User: What chemical problem does this site on an ArsR family transcriptional regulator pose for a nanobody?
Target: MELTEDIQKVSQLYKVLSDPTRLRILLILQRGELNVTAIAEELSMEQSAVSHQLKLLRQNRVVKSQREGKTIFYSLDDDHVIDILTQTFKHISHH
Starting nanobody: EVQLQESGGGLVQAGGSLRLSCAASGRTSSSLFMGWFRQAPGKEREFVAEISWSGSLTYYADSVKGRFTISRDNAKNTVYLQMNSLKPEDTAVYYCAADSVRTFEYDYWGQGTQVTVSS

Predicted complex (target, then binder):
């Protein structure tokens, strides 16, 4: 039961990470936290589209959010997200 | 790969200004940030400033905030460091660098340009 549930959770994580736009968001967040406006400007996207992507990332615990006054800031949920991205990019550079 | 060429260094009096340039060529699309580092004789290389691909995200070392401005011109693949209110402590070799999405570290470096600030 628990192994089967973990496999489903890992499968869902990979589905979330498979999108190029979500990957670009994660790459810029590795430097530190950003709000929706900053992410949208860097990626040349509409704020609503970025907000939607961040909601999916947060729901899957890939990013976390913190309110500071009237602004919500997003960051990578933990160092494991960075490790996954690093190993994946290393892998494709070998091939 | 990415090749980086710095220019604009020189000798300047304290309180003066210089603008450094870094021309990038090659596979620049695999970099998320470009930046400037500096190394004084006998000291470790230290971070100065960095700028994102679009130019919308900039970061500075505390020692240069308010005096240095990083910018970029994507049409020319060039990053600039405007250095104002220079101090003798700013004397160093300044290196341009670019990161790599493969390592998430600054893997590409120029050969450096000397900045000397006399009192």
């Amino acid at each position: 039961m628990e192994l089967t549930e973990d496999i489903q959770k890992v499968s869902q994580l990979y589905k979330v990470l498979s999108d190029p736009t979500r990957l670009r968001i994660l790459l810029i967040l590795q430097r530190g936290e950003l709000n929706v406006t900053a992410i949208a400007e860097e990626l040349s996207m509409e704020q609503s589209a970025v907000s939607h992507q961040l909601k999916l990332l947060r729901q899957n615990r890939v990013v976390k959010s913190q309110r500071e006054g009237k602004t919500i800031f997003y960051s990578l949920d933990d160092d494991h997200v960075i490790d996954i991205l690093t190993q994946t990019f290393k892998h494709i550079s070998h091939h | 790969e990415v090749q980086l060429q710095e220019s604009g260094g020189g000798l300047v009096q304290a309180g003066g200004s210089l603008r450094l340039s870094c021309a990038a060529s090659g596979r620049t699309s695999s970099s998320l940030f470009m930046g400037w580092f500096r190394q004084a004789p006998g000291k470790e290389r230290e971070f100065v400033a960095e700028i994102s691909w679009s130019g919308s995200l900039t970061y500075y070392a505390d020692s240069v905030k308010g005096r240095f401005t990083i910018s970029r011109d994507n049409a020319k693949n060039t990053v600039y460091l405007q250095m104002n209110s220079l101090k003798p402590e700013d004397t160093a070799v300044y290196y341009c660098a670019a990161d790599s999405v493969r390592t998430f570290e600054y893997d590409y470096w120029g050969q450096g340009t000397q900045v000397t600030v006399s009192s």

Reply: The mostly helical site sets nonpolar side chains (L27, I28, L34, F89) beside a positive R31 and a negative pair, E41 and E42. A binder has to cover the greasy surface while satisfying both kinds of charge. Every structure and outcome here comes from computed predictions of the interface, not from measurement. Numbering runs sequentially along each chain, with no antibody scheme.

User: Take G to N at nanobody position 55 and R to Q at 102. Does predicted binding change?

Reply: It deteriorates. In the starting design, G55 in CDR2 has no stable contact, while R102 in CDR3 rests on target S93. The variant has no reliable pose, so the cause is unclear.

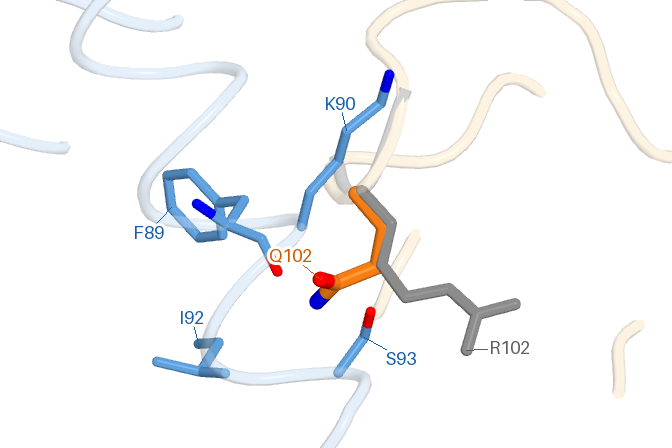
R to Q at 102, overlaid on the earlier pose near target F89, K90 and S93, with the old side chain gray, the new orange and the target blue. Each close-up shows one of several predicted models, with close polar atoms joined by dashes; the text goes by what most predictions agree on, which may be fewer bonds.

User: How does L to N at position 57 fare against the starting design?

Reply: It is predicted to fare worse. L57 in CDR2 lies against target L34 and E42, and with asparagine the complex cannot be modelled confidently. A small polar amide is probably a poor partner for that target leucine.

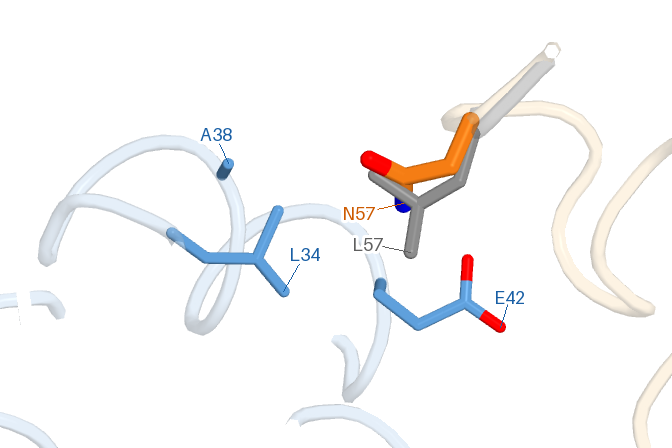
L to N at 57, overlaid on the earlier pose near target L34, A38 and E42.

User: Is a design with F to Y at 33 and S to G at 52 predicted to be the better binder?

Reply: No, worse. F33 in CDR1 leans on target R31, and S52 in CDR2 hydrogen-bonds to target E42. Glycine lacks that hydroxyl, but the pose is uncertain and either mutation could be responsible.

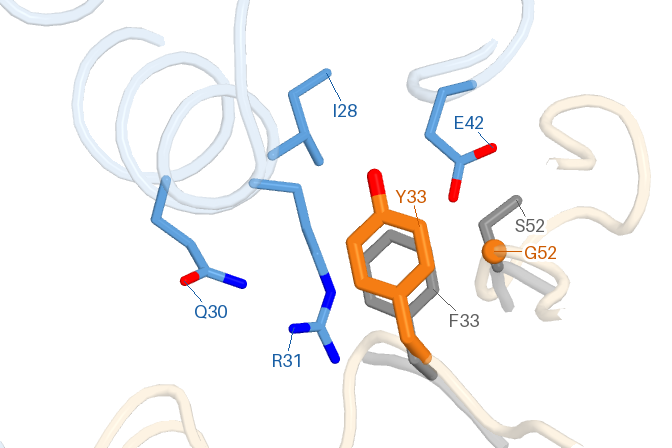
F to Y at 33 and S to G at 52, with target Q30, R31 and E42.

User: Do L to R at 57 and V to R at 101 make a stronger binder?

Reply: No, a weaker one is predicted. L57 meets target L34, and V101 in CDR3 meets target F89. Both nonpolar contacts may tolerate a charge poorly, though no dependable pose shows this.

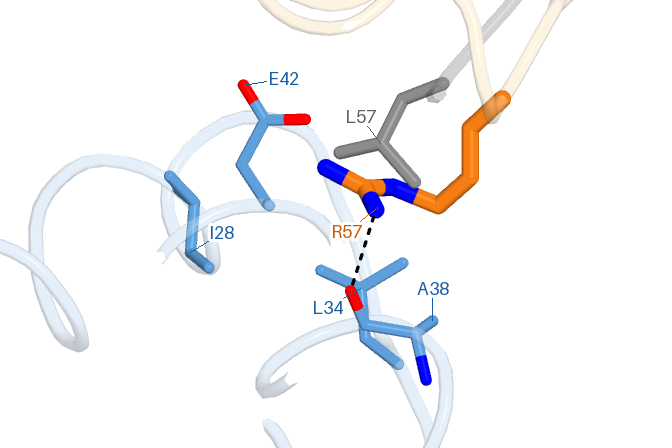
L to R at 57, with target I28, L34 and E42.

User: Which way does binding move with S to D at 52 and S to G at 54?

Reply: Downward, in the prediction, so the starting design remains the best. Both serines hydrogen-bond to target E42. Aspartate could repel that carboxylate and glycine has no hydroxyl to offer it, but the variant's placement is uncertain.

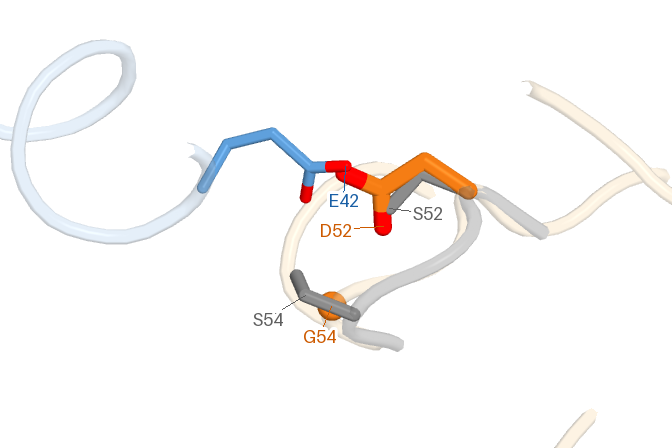
S to D at 52 and S to G at 54, overlaid on the earlier pose beside target E42.

User: What happens with D to Y at 99 and F to M at 104?

Reply: Predicted binding improves, and both CDR3 mutations carry forward. D99 forms a salt bridge with target R31, whereas Y99 lies against R31 and Q30 and hydrogen-bonds to Q30. M104 keeps only target L27 and T86 from the broader patch under F104. Nanobody E50 already pairs with R31, so a ring may serve better than a second acid, though the mutations share the credit.

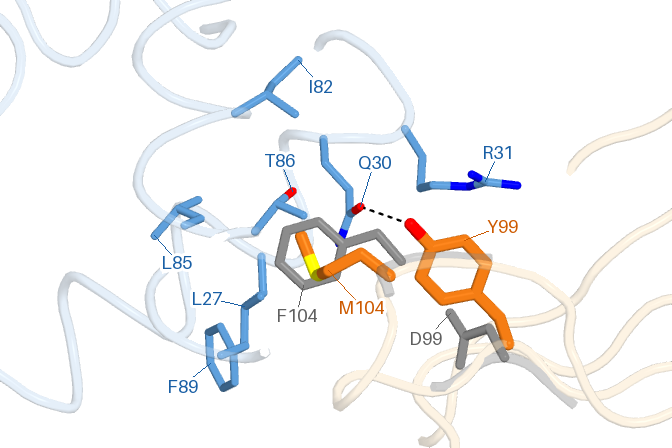
D to Y at 99 and F to M at 104, with target L27, Q30, R31, T86 and F89.

User: How does S to K at 54 compare with the best design so far?

Reply: It fares better in the prediction and is kept. Lysine retains the backbone hydrogen bond to target E42, trades the serine's other bond for packing against E42, and reaches target S44 with a new hydrogen bond. Nanobody S56 also gains a backbone bond to E42. Longer reach probably helps, and positive charge may suit this acidic edge, although no salt bridge appears.

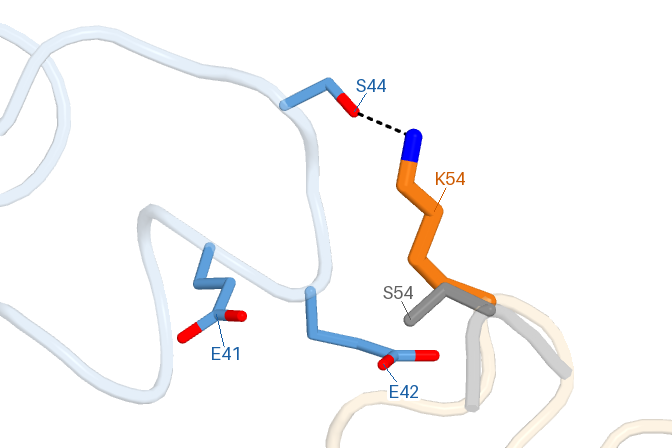
S to K at 54, with target E41, E42 and S44.

User: Is W to F at 53 with V to I at 101 predicted to bind better?

Reply: Yes, and this becomes the best design so far. W53 only grazes target E42, while F53 makes a backbone hydrogen bond to it, perhaps because the smaller ring lets CDR2 settle. I101 touches target L27 and F89 as valine does, possibly more snugly. Neither mutation is isolated.

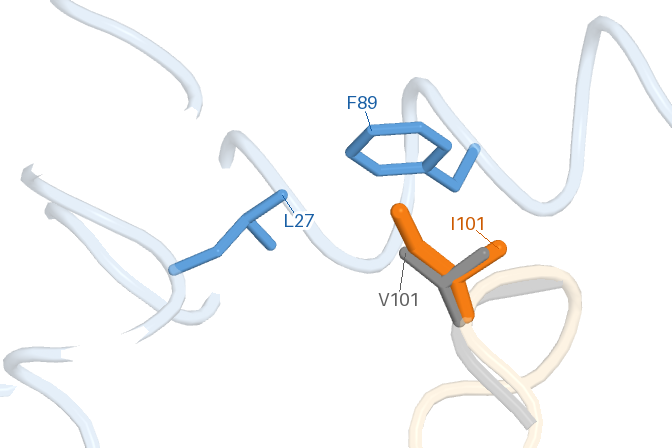
V to I at 101, with target L27 and F89.

User: Does T to P at 103 give a stronger binder?

Reply: No, a much weaker one is predicted. T103 in CDR3 just brushes target T86 and K90. Proline presses against target L27, L85, T86 and F89, and nanobody I101 gains a backbone bond to Q30. However, nanobody L32 loses L27, F33 loses Q30, and S56 loses its backbone bond to E42. The rigid proline seems to win local contact by displacing the other loops.

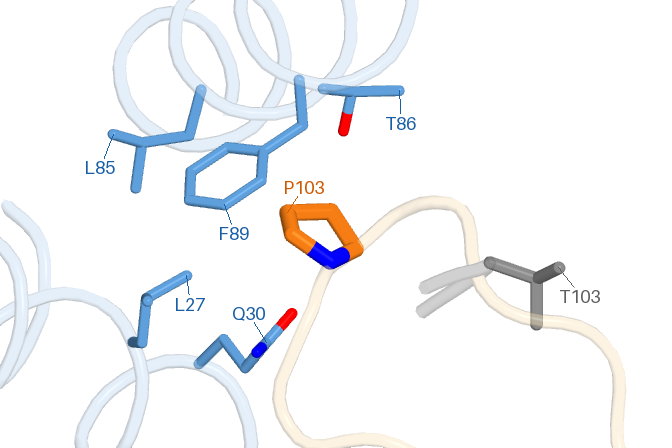
T to P at 103, with the old binder overlaid on the new pose near target L27, L85, T86 and F89.

User: Where does binding go with S to H at 56, L to H at 57 and Y to D at 59?

Reply: It is predicted to fall. H56 adds contact with target A38 and a hydrogen bond to E41, but bonds less extensively to E42. H57 gives up target I28, L34 and E42 for R31, and D59 loses the tyrosine's contact with R31. Nanobody K54 also lets go of S44. Gains elsewhere apparently cannot offset these losses.

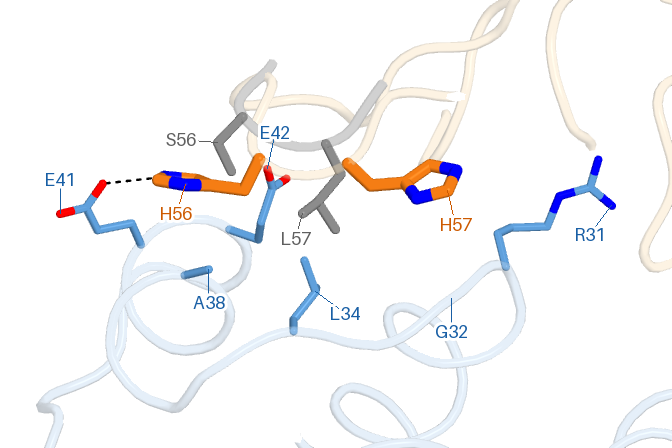
S to H at 56 and L to H at 57, with the old binder overlaid on the new pose near target R31, L34, E41 and E42.

User: Is there any change with R to K at 102 and T to S at 103?

Reply: Predicted binding stays about level, and neither is adopted. Lysine rests on target S93 as arginine does, and serine skims target T86 and K90 as threonine does. Both mutations conserve the chemistry.

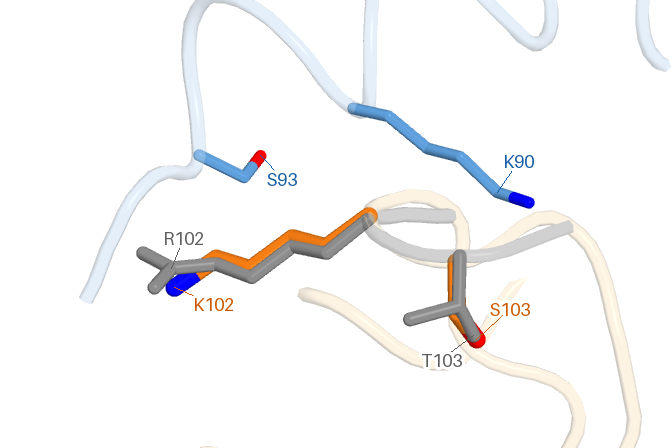
R to K at 102 and T to S at 103, with target K90 and S93.

User: How do E to W at 50 and R to V at 102 fare?

Reply: Far worse, by prediction, with no trustworthy pose. Tryptophan cannot replace the salt bridge from E50 in CDR2 to target R31, and valine may be too short to reach target S93. The lost charge pair is a plausible cause, but it is not isolated.

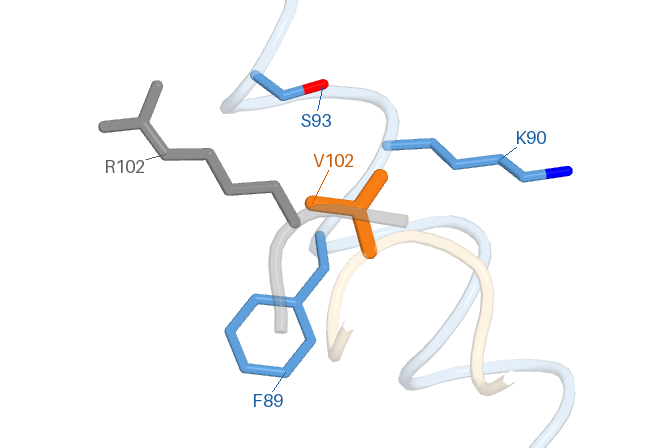
R to V at 102, with target F89, K90 and S93.

User: Are S to T at 31, Y to W at 59 and T to S at 103 predicted to make a better binder?

Reply: Yes, and all three carry forward. Nanobody position 31 in CDR1 has no stable contact either way, and 103 stays peripheral. W59 lies against target R31 as tyrosine does, while nanobody Y99 loses its packing against Q30. A broader ring might cover the arginine better, but the contacts do not clearly explain the gain.

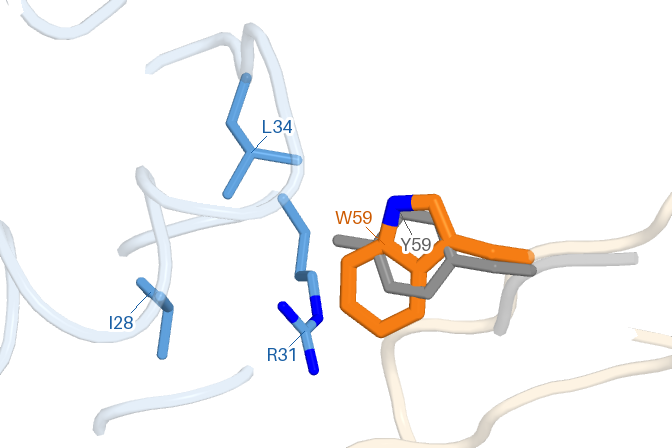
Y to W at 59, with target I28, R31 and L34.

User: Is the binder stronger with L to F at 32 and G to N at 55?

Reply: No, it is predicted to be far weaker. F32 in CDR1 keeps target L27 and adds I28, and N55, like glycine, hardly meets target E42. Nanobody K54 loses a hydrogen bond to the backbone of target E41. Crowding or a strained CDR2 turn is possible, but these small shifts leave the large drop unexplained.

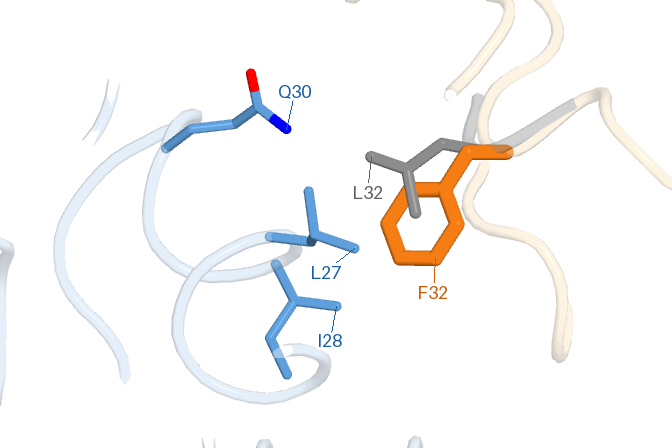
L to F at 32, with target L27, I28 and Q30.

User: Which direction does binding take with F to L at 33, L to T at 57 and W to F at 59?

Reply: Steeply downward, in the prediction. In the best design so far, F33 covers target Q30 and R31, L57 covers I28, L34 and E42, and W59 covers R31. Shrinking all three probably leaves gaps, though no reliable pose emerges.

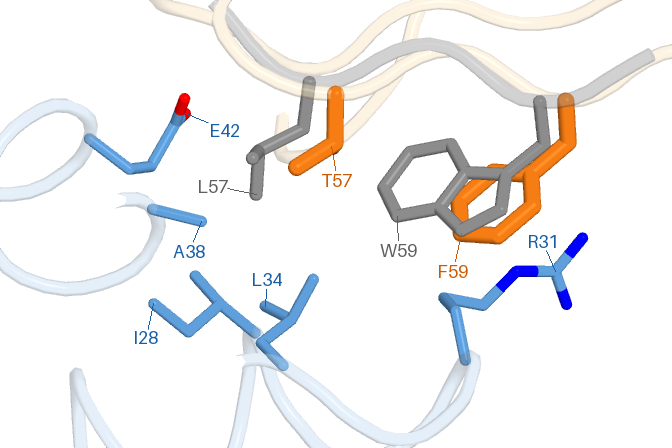
L to T at 57 and W to F at 59, with target I28, R31, L34 and E42.

User: What is the effect of F to H at 33 and Y to L at 106?

Reply: Predicted binding deteriorates sharply, and the pose is uncertain. Histidine puts a smaller, more polar ring where F33 meets target Q30 and R31, and leucine removes a CDR3 ring at the fringe of R31. Either could matter.

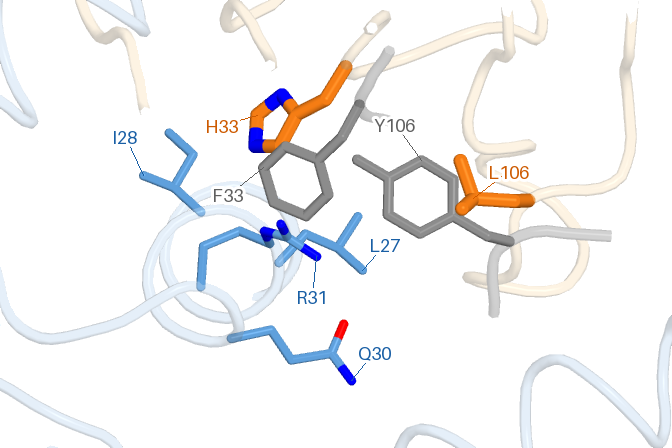
F to H at 33 and Y to L at 106, with target L27, Q30 and R31.

User: How does Y to R at 99 fare?

Reply: It is predicted to fare far worse. Tyrosine hydrogen-bonds to target Q30 and lies against R31, whereas arginine brings a positive charge close to R31. Repulsion probably unsettles the wider interface, since nanobody L32 loses L27, F33 loses Q30, and F53 loses its backbone bond to E42.

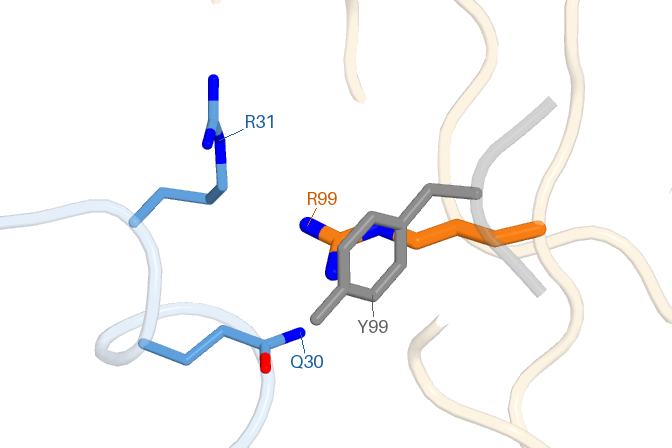
Y to R at 99, with target Q30 and R31.

User: Is S to A at 52 with I to F at 101 predicted to be better?

Reply: No, much worse. A52 still touches target E42 but cannot make the serine's hydrogen bond. F101 keeps target F89 and loses L27. Nanobody Y99 regains packing against Q30, but L57 loses I28 and R102 loses S93. The missing hydroxyl, the bulkier ring or both may be responsible.

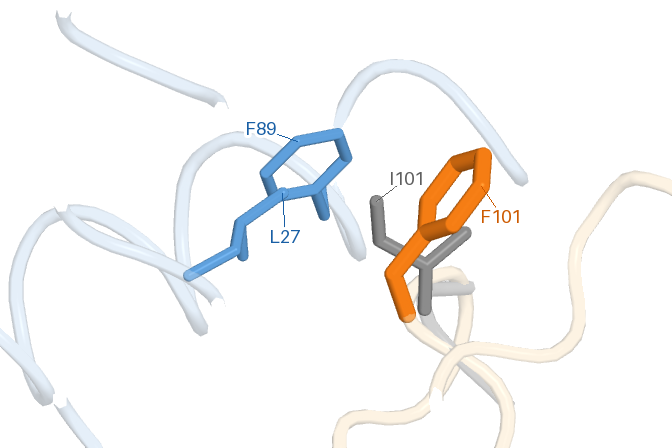
I to F at 101, with target L27 and F89.

User: Which design is best overall?

Reply: The one with T31, F53, K54, W59, Y99, I101, S103 and M104. It is predicted to bind far better than the starting nanobody, with a confidently modelled interface.
Final nanobody: EVQLQESGGGLVQAGGSLRLSCAASGRTSSTLFMGWFRQAPGKEREFVAEISFKGSLTWYADSVKGRFTISRDNAKNTVYLQMNSLKPEDTAVYYCAAYSIRSMEYDYWGQGTQVTVSS

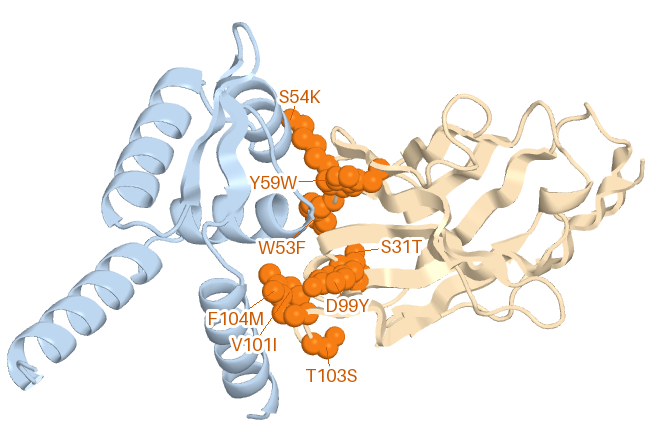
The whole final complex, with the target pale blue, the nanobody pale orange and the side chains that differ from the start as orange spheres.

User: What does this target want from a binder?

Reply: Around target R31, the predictions favor an acid at nanobody position 50 and aromatic rings at 33, 59 and 99, with Y99 also bonding to Q30. Along target E41, E42 and S44, they favor serine hydroxyls at 52 and 56 and a long lysine at 54. For the nonpolar surface, they favor L57 against target I28 and L34, and L32, I101 and M104 around L27, with I101 also meeting F89. Arginine or lysine at 102 can reach target S93.

They disfavor a positive charge at 99, proline at 103 and a polar replacement for L57. Designs that replace F33, E50 or S52 also fare worse, though always alongside other mutations. Extra contact at one position is not favored when it comes with lost contacts in the other loops.